Engineer: What is the target, and where does the antibody sit on it?

Analyst: It is the catalytic subunit of molybdopterin synthase from an Acidobacteriota bacterium, possibly just one domain. The site spans a helix rich in charged residues and neighbouring loops and strands bearing aromatic side chains.

Engineer: The target sequence is MPTQELARALKTPGDGALVVFEGIVRNHSGGRRTLYLDYQAYESMAVRKMREVGDWVREHYPIAAIGMIHRLGRLEIGETSVAILVTSAHRHAALEACHEAINRLKRLVPIWKKEYFEDGGVWAEGSTLGEEAKGFAAEPGRKFEAEIAGRAGIRELTD

The starting antibody Fv is VH: EVQLVQSGGGLVQPGRSLRLSCTASGFTNNAGINSWVRQAPGKGLEWVGFILDKAHGGTTEYAASVKGRFTISRDDSKSIAYLQMNSLKTEDTAVYYCTRAIGHSVYWGQGTLVTVSS VL: DVVMTQSPLSLPVTPGEPASISCRSSQSLSYGNGRNFLDWYLQKPGQSPQLLIYLASNRASGVPDRFSGSGSGTDFTLKISRVEAEDVGVYYCMQNTADSPPTFGPGTKVDIK

Structure prediction before any mutation:
Amino acid sequence: MPTQELARALKTPGDGALVVFEGIVRNHSGGRRTLYLDYQAYESMAVRKMREVGDWVREHYPIAAIGMIHRLGRLEIGETSVAILVTSAHRHAALEACHEAINRLKRLVPIWKKEYFEDGGVWAEGSTLGEEAKGFAAEPGRKFEAEIAGRAGIRELTD
Amino acid sequence: EVQLVQSGGGLVQPGRSLRLSCTASGFTNNAGINSWVRQAPGKGLEWVGFILDKAHGGTTEYAASVKGRFTISRDDSKSIAYLQMNSLKTEDTAVYYCTRAIGHSVYWGQGTLVTVSS
Amino acid sequence: DVVMTQSPLSLPVTPGEPASISCRSSQSLSYGNGRNFLDWYLQKPGQSPQLLIYLASNRASGVPDRFSGSGSGTDFTLKISRVEAEDVGVYYCMQNTADSPPTFGPGTKVDIK
Repeated sequence: MPTQELARALKTPGDGALVVFEGIVRNHSGGRRTLYLDYQAYESMAVRKMREVGDWVREHYPIAAIGMIHRLGRLEIGETSVAILVTSAHRHAALEACHEAINRLKRLVPIWKKEYFEDGGVWAEGSTLGEEAKGFAAEPGRKFEAEIAGRAGIRELTD
Repeated sequence: EVQLVQSGGGLVQPGRSLRLSCTASGFTNNAGINSWVRQAPGKGLEWVGFILDKAHGGTTEYAASVKGRFTISRDDSKSIAYLQMNSLKTEDTAVYYCTRAIGHSVYWGQGTLVTVSS
Repeated sequence: DVVMTQSPLSLPVTPGEPASISCRSSQSLSYGNGRNFLDWYLQKPGQSPQLLIYLASNRASGVPDRFSGSGSGTDFTLKISRVEAEDVGVYYCMQNTADSPPTFGPGTKVDIK
């Protein structure tokens, strides 16, 4: 995750706060041990929807800038899947905006998570996970990142 | 075994309505995009519309040729996707395919013929 | 909407020989990081279409190595390194950008000579 580079690009001398949220791959889900995740997306729509989330948050919260990055492909336990950065003059607006941004990202952006457990992979459905056939495994995927930076700006997806 | 099984279709007169169904089996949940694609006899493929899963707001989009006349919906409790076709025209005559896509996997139904003629 | 074109529309082939199909879009399909929202489908006679290539160059699961995709921006190519009899059918390119509804090319019919 290029979180430090994005933070440098977003910050200005007028900012008094930077909030960073990171979504991290956990070793458990729904009482089952997670081996790894595979994130896939409707990528063109995901970029569009992430831009819309950023724009909406900037319109409704008194913040300076927001950036969002989501990784795709296979992620191991402890890796960061998503980062949201918000800069603002003051901390309260940055914290509230970041909270709203992650909630909207998860609700509106077409990114799907396949969780691999000891007995197979399952596509997540909202906050509750279902099961698929045993023995299914994702092919090794290339990781890429979607970035949103600047004043509700969008950075390009990266491999 | 993952399958999409289509039903509905048949011969109808112009101006009438028809509903196509697409039943998913072997999927463990309803994640992903349901789409409809049609193919007029002897012609190429034409996208009709899609619906995103409920987790992503159930957003729909339609081709201009069917917008306002066709409606895509999902009943996730039954694992069925629907294409409601109203005000049918002879130009709507085609084999209609349903699809389910999640990630880089795309599943296709077997197709069902809709014939619109007097 | 994004208009997709294909060349040739009919491609007679000899088994064992290479084949190449061109696809062109009326606007760029690139998402600035080198990713291109262009898919290839094959419809074999009497069958539903099946995905061959996604994001311009990635083979779908189960697709033989003889199929490869390339190109960027507005110009894309599908190649079959050694055509087999089972490769006959109609090949479609499809764009899938959020700026336009998905649209297909007109198809390239591949037949054995």

Analyst: H: marks the heavy chain and L: the light, while target residues have no prefix. Numbering is sequential along each chain and follows no antibody scheme. All structures and effects on binding here are a model's predictions, presumably reasonable, but not measurements.

Engineer: What does H:H56Y do in CDR-H2?

Analyst: Computed binding goes down sharply. The histidine hydrogen-bonds to the backbone of V109 and I111 and rests against V109, P110 and W112. The mutant has no reliable pose to inspect, but tyrosine is probably too long to reproduce that polar fit.

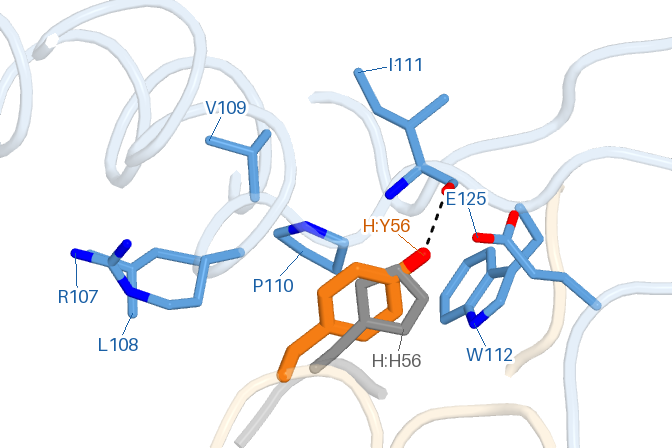
H:H56Y near R107 to W112 and E125, with the old side chain gray, the new one orange and target residues blue. The close-ups each come from a single predicted structure, whose polar contacts are dashed; the discussion ignores those that don't recur across predictions.

Engineer: And H:N30L, in CDR-H1?

Analyst: Computed binding holds about level. Either residue bonds to E125 through its own backbone, which may be why the side chain matters little. The pose shifts and L:A98 loses its bond to R48, at no clear cost.

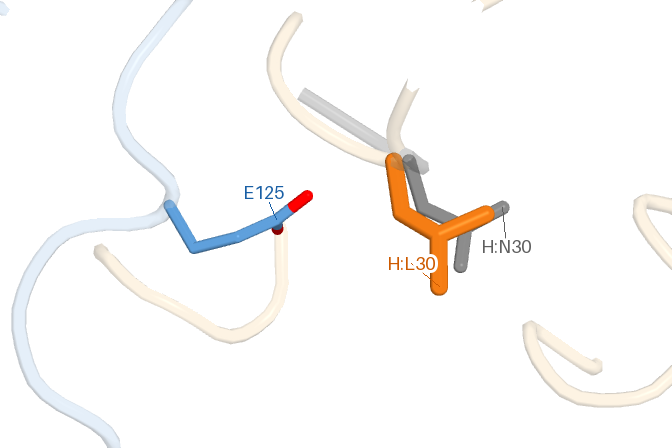
H:N30L beside target E125.

Engineer: What about L:N33Y, in CDR-L1?

Analyst: Computed binding goes up, and this mutant becomes the working design. The asparagine has no consistent contact, whereas tyrosine lies against E147 and A149, so its reach plausibly helps. The pose also shifts: H:F27 and H:T28 pick up E132, while H:I102 leaves W112 and W123. The gain may not be entirely local.

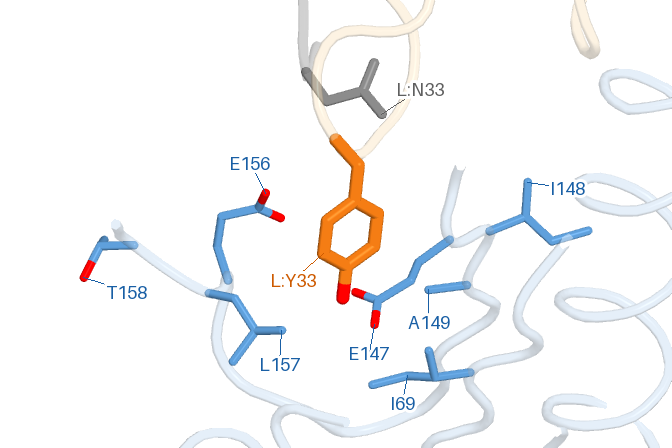
L:N33Y with target I69, E147, I148 and A149.

Engineer: How does H:T28L fare in CDR-H1?

Analyst: It takes computed binding down. Threonine contacts A124 and G130 and hydrogen-bonds to E132. Leucine keeps only A124, and the pose moves, separating H:F27 from E132. A small polar side chain seems better suited beside that glutamate.

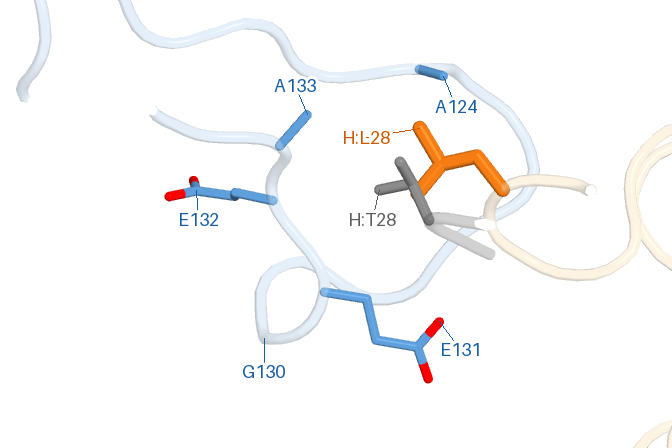
H:T28L with target A124 and G130 to A133.

Engineer: And H:A31G, in the same loop?

Analyst: Down goes computed binding. Alanine grazes W112, G126, T128 and L129, and glycine only T128 and L129. H:N29 also loses its bond to the T128 backbone. Removing the methyl may loosen the loop and leave space unfilled.

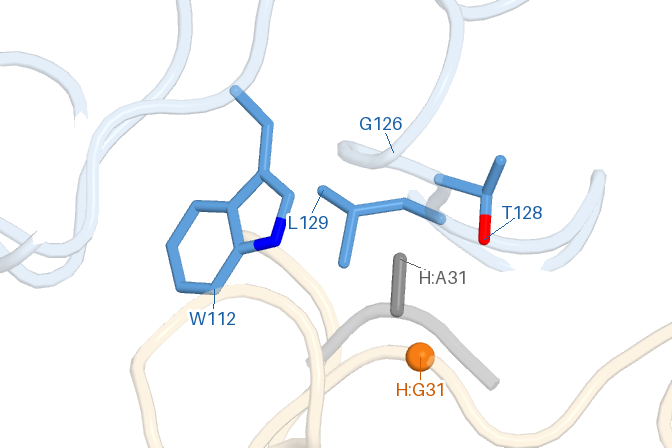
H:A31G among target W112, G126, T128 and L129.

Engineer: What happens with L:D99S, in CDR-L3?

Analyst: Computed binding goes down. Aspartate forms a salt bridge with R51 on the helix, while the shorter, neutral serine finds no lasting partner. The lost charge pairing is the likely cause.

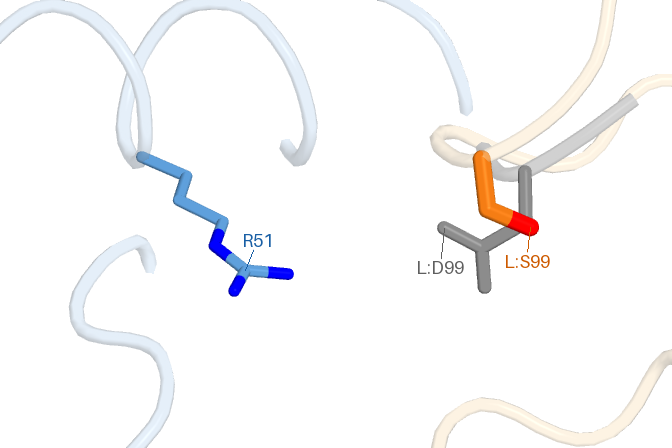
L:D99S opposite target R51.

Engineer: What about H:I102F, in CDR-H3?

Analyst: This sends computed binding up, so it joins L:N33Y in the working design. Isoleucine sits against L129, E132 and A133; phenylalanine instead meets W112 and W123, whose broad rings probably suit an aromatic partner. As the pose shifts, H:I33 gains M45 and P110, and H:F27 and H:T28 give up contacts with E132.

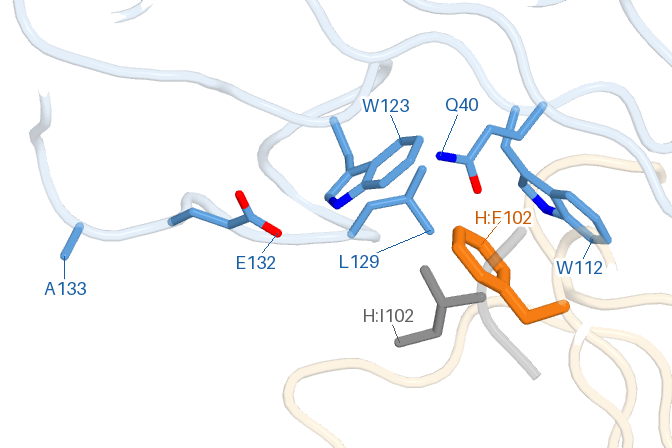
H:I102F with target W112, W123, L129, E132 and A133.

Engineer: And H:G32V, in CDR-H1?

Analyst: Computed binding goes down a long way. Both residues only brush W112, but with valine, H:D53 loses its hydrogen bond to that tryptophan and H:H56 no longer rests on it. A branched side chain may distort the loop and unsettle its neighbours.

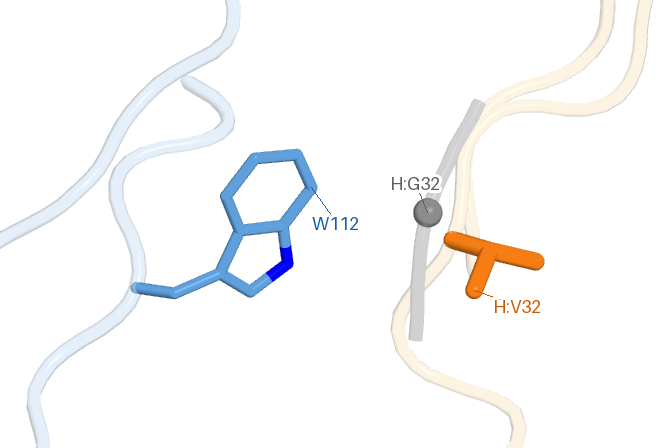
H:G32V beside target W112.

Engineer: How does H:G57S do in CDR-H2?

Analyst: Computed binding is essentially unchanged. Glycine hardly reaches R107, while serine hydrogen-bonds to its backbone. H:L52 comes away from K49, however, which may cancel any benefit. Glycine stays.

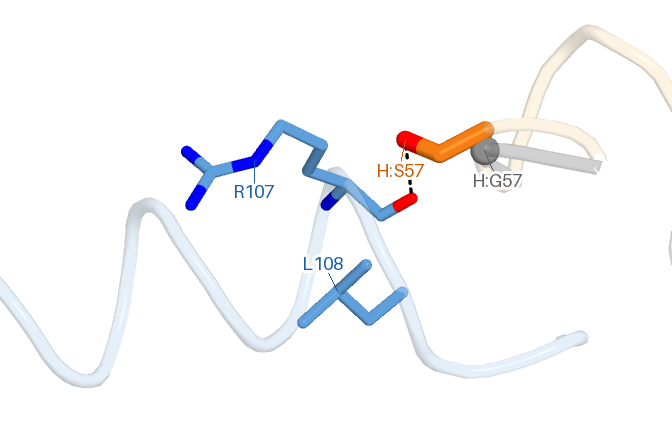
H:G57S near target R107 and L108.

Engineer: What does L:N96H do in CDR-L3?

Analyst: It brings computed binding down. Asparagine hydrogen-bonds to both S44 and R48. Histidine keeps the bonds to S44 and leans on Y42, but drops R48, and H:I33 loses P110. The compact amide seems the better fit for this part of the helix.

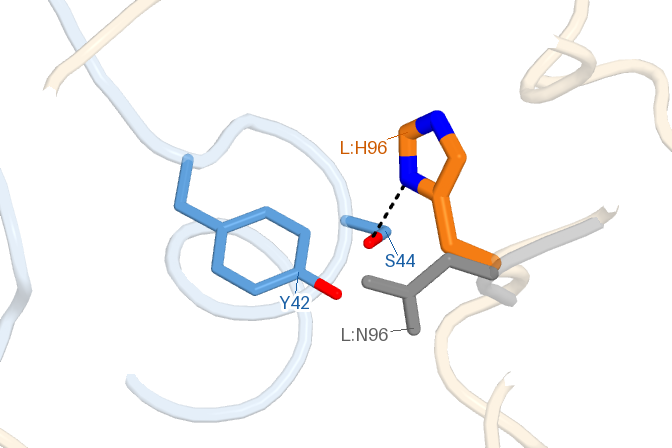
L:N96H near target Y42 and S44, with the old binder laid onto the new pose.

Engineer: And H:A101I, in CDR-H3?

Analyst: There is no real change in computed binding. Alanine already touches Y42, and the bulkier isoleucine finds no further partner, so the working design keeps alanine.

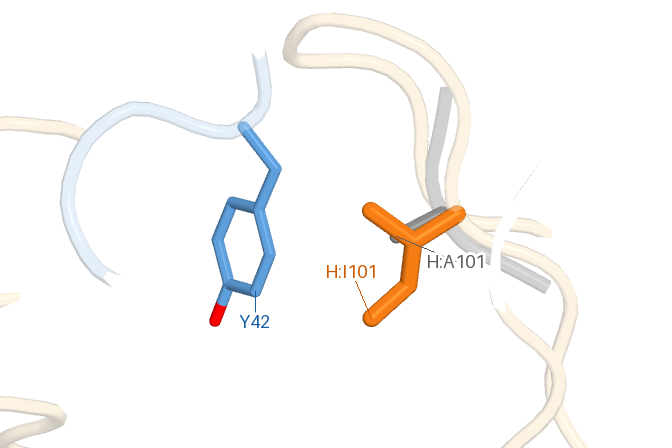
H:A101I beside target Y42.

Engineer: What about H:A31L, in CDR-H1?

Analyst: Computed binding goes up, and the edit is carried forward. Where alanine only skims W112, leucine settles against W112, W123 and E125, although H:N29 loses L129. Together with the glycine mutant, this suggests room here for hydrophobic bulk.

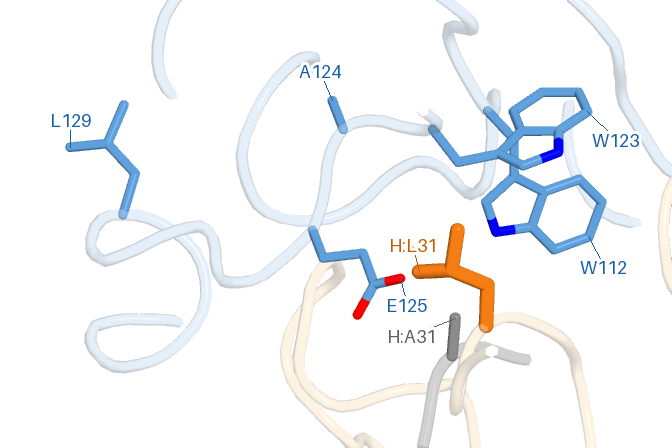
H:A31L with target W112, W123, A124, E125 and L129.

Engineer: With H:L31 in place, how does L:N96H fare?

Analyst: Again computed binding goes down. Histidine bonds to Y42 as well as S44, but still gives up R48, and L:A98 loses R51. H:E61 gains a salt bridge with R48, as it does in the earlier histidine mutant, apparently without making up the loss.

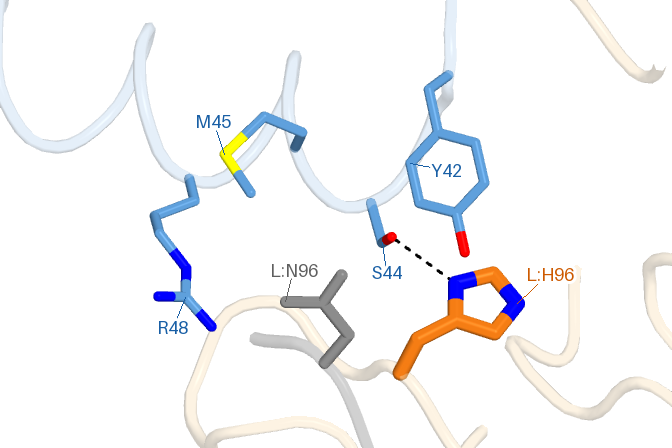
L:N96H with target Y42, S44, M45 and R48.

Engineer: And H:A101I on this working design?

Analyst: Computed binding stays much the same. Y42 remains the only partner for either side chain. A salt bridge appears between H:E61 and R48, with no evident payoff, and the edit is left out.

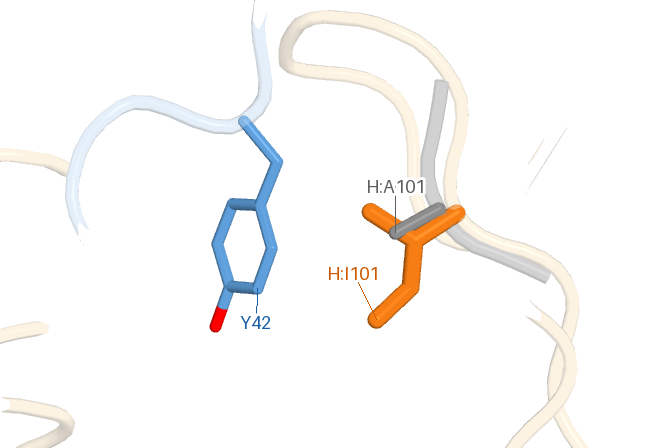
H:A101I next to target Y42.

Engineer: What about H:G57S on the same background?

Analyst: It leaves computed binding about where it is. Glycine now makes a backbone-to-backbone hydrogen bond with R107, so serine's bond to that backbone looks like an even trade. Glycine is retained.

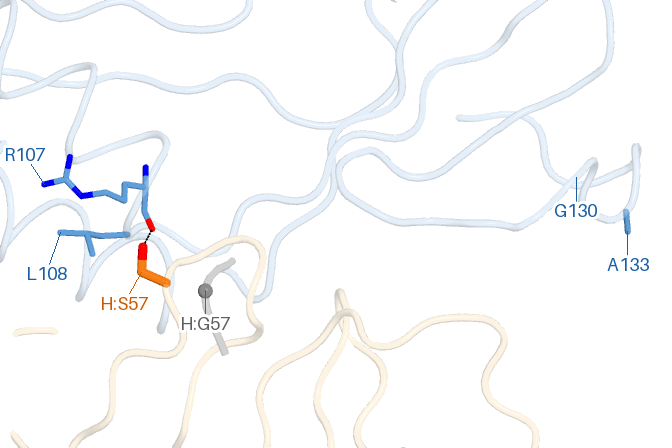
H:G57S with target R107, L108, G130 and A133.

Engineer: And H:F102N, in CDR-H3?

Analyst: Computed binding goes down steeply. Phenylalanine lies against W112 and W123, whereas asparagine holds no stable contact. A small polar amide presumably cannot cover those rings.

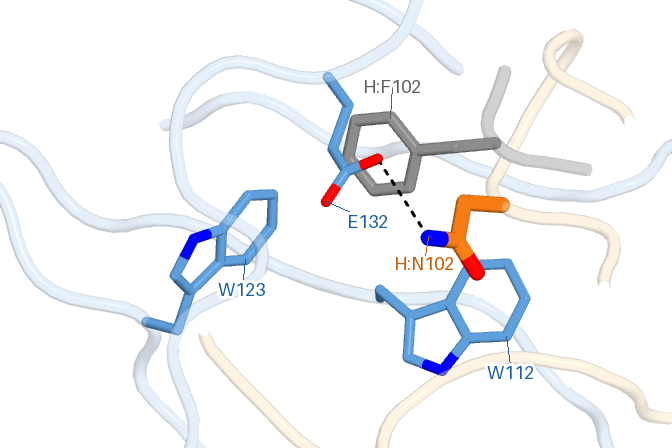
H:F102N with target W112, W123 and E132.

Engineer: Which design comes out best overall?

Analyst: The one carrying L:N33Y/H:I102F/H:A31L. Its computed binding is far above the start's, and its interface is predicted with confidence. Its sequence is VH: EVQLVQSGGGLVQPGRSLRLSCTASGFTNNLGINSWVRQAPGKGLEWVGFILDKAHGGTTEYAASVKGRFTISRDDSKSIAYLQMNSLKTEDTAVYYCTRAFGHSVYWGQGTLVTVSS VL: DVVMTQSPLSLPVTPGEPASISCRSSQSLSYGYGRNFLDWYLQKPGQSPQLLIYLASNRASGVPDRFSGSGSGTDFTLKISRVEAEDVGVYYCMQNTADSPPTFGPGTKVDIK

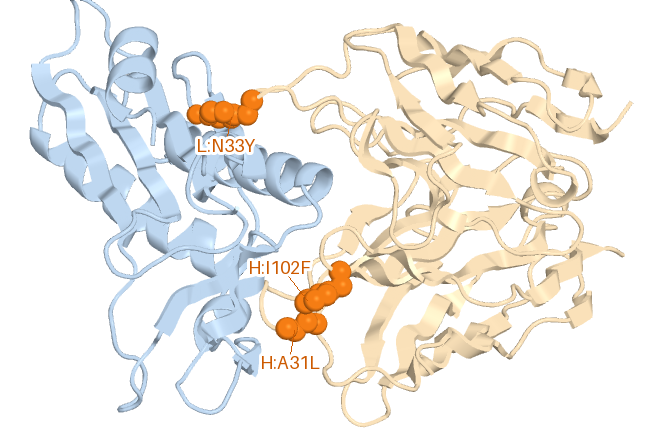
The final complex, with the target pale blue, the binder pale orange and side chains that differ from the start as orange spheres.

Engineer: So what does this target want from a binder?

Analyst: The predictions favor hydrophobic cover for W112 and W123, from leucine at H:31 and phenylalanine at H:102, and a tyrosine at L:33 to reach E147 and A149. They also favor well-placed polar groups: histidine at H:56 for the V109 and I111 backbone, asparagine at L:96 for S44 and R48, and aspartate at L:99 for R51. H:D53 bonding to W112 and H:I33 resting on Y42, M45, P110 and W112 complete the modelled core, though neither is edited here.

They argue against valine for the glycine at H:32, larger rings at H:56 or L:96, losing the charge at L:99, and small side chains at H:31 or H:102. Leucine at H:28 is also unfavorable, at least in the pose where threonine reaches E132. The edits at H:30, H:57 and H:101 make little predicted difference, so added bulk seems most useful where it reaches target surface that is still uncovered.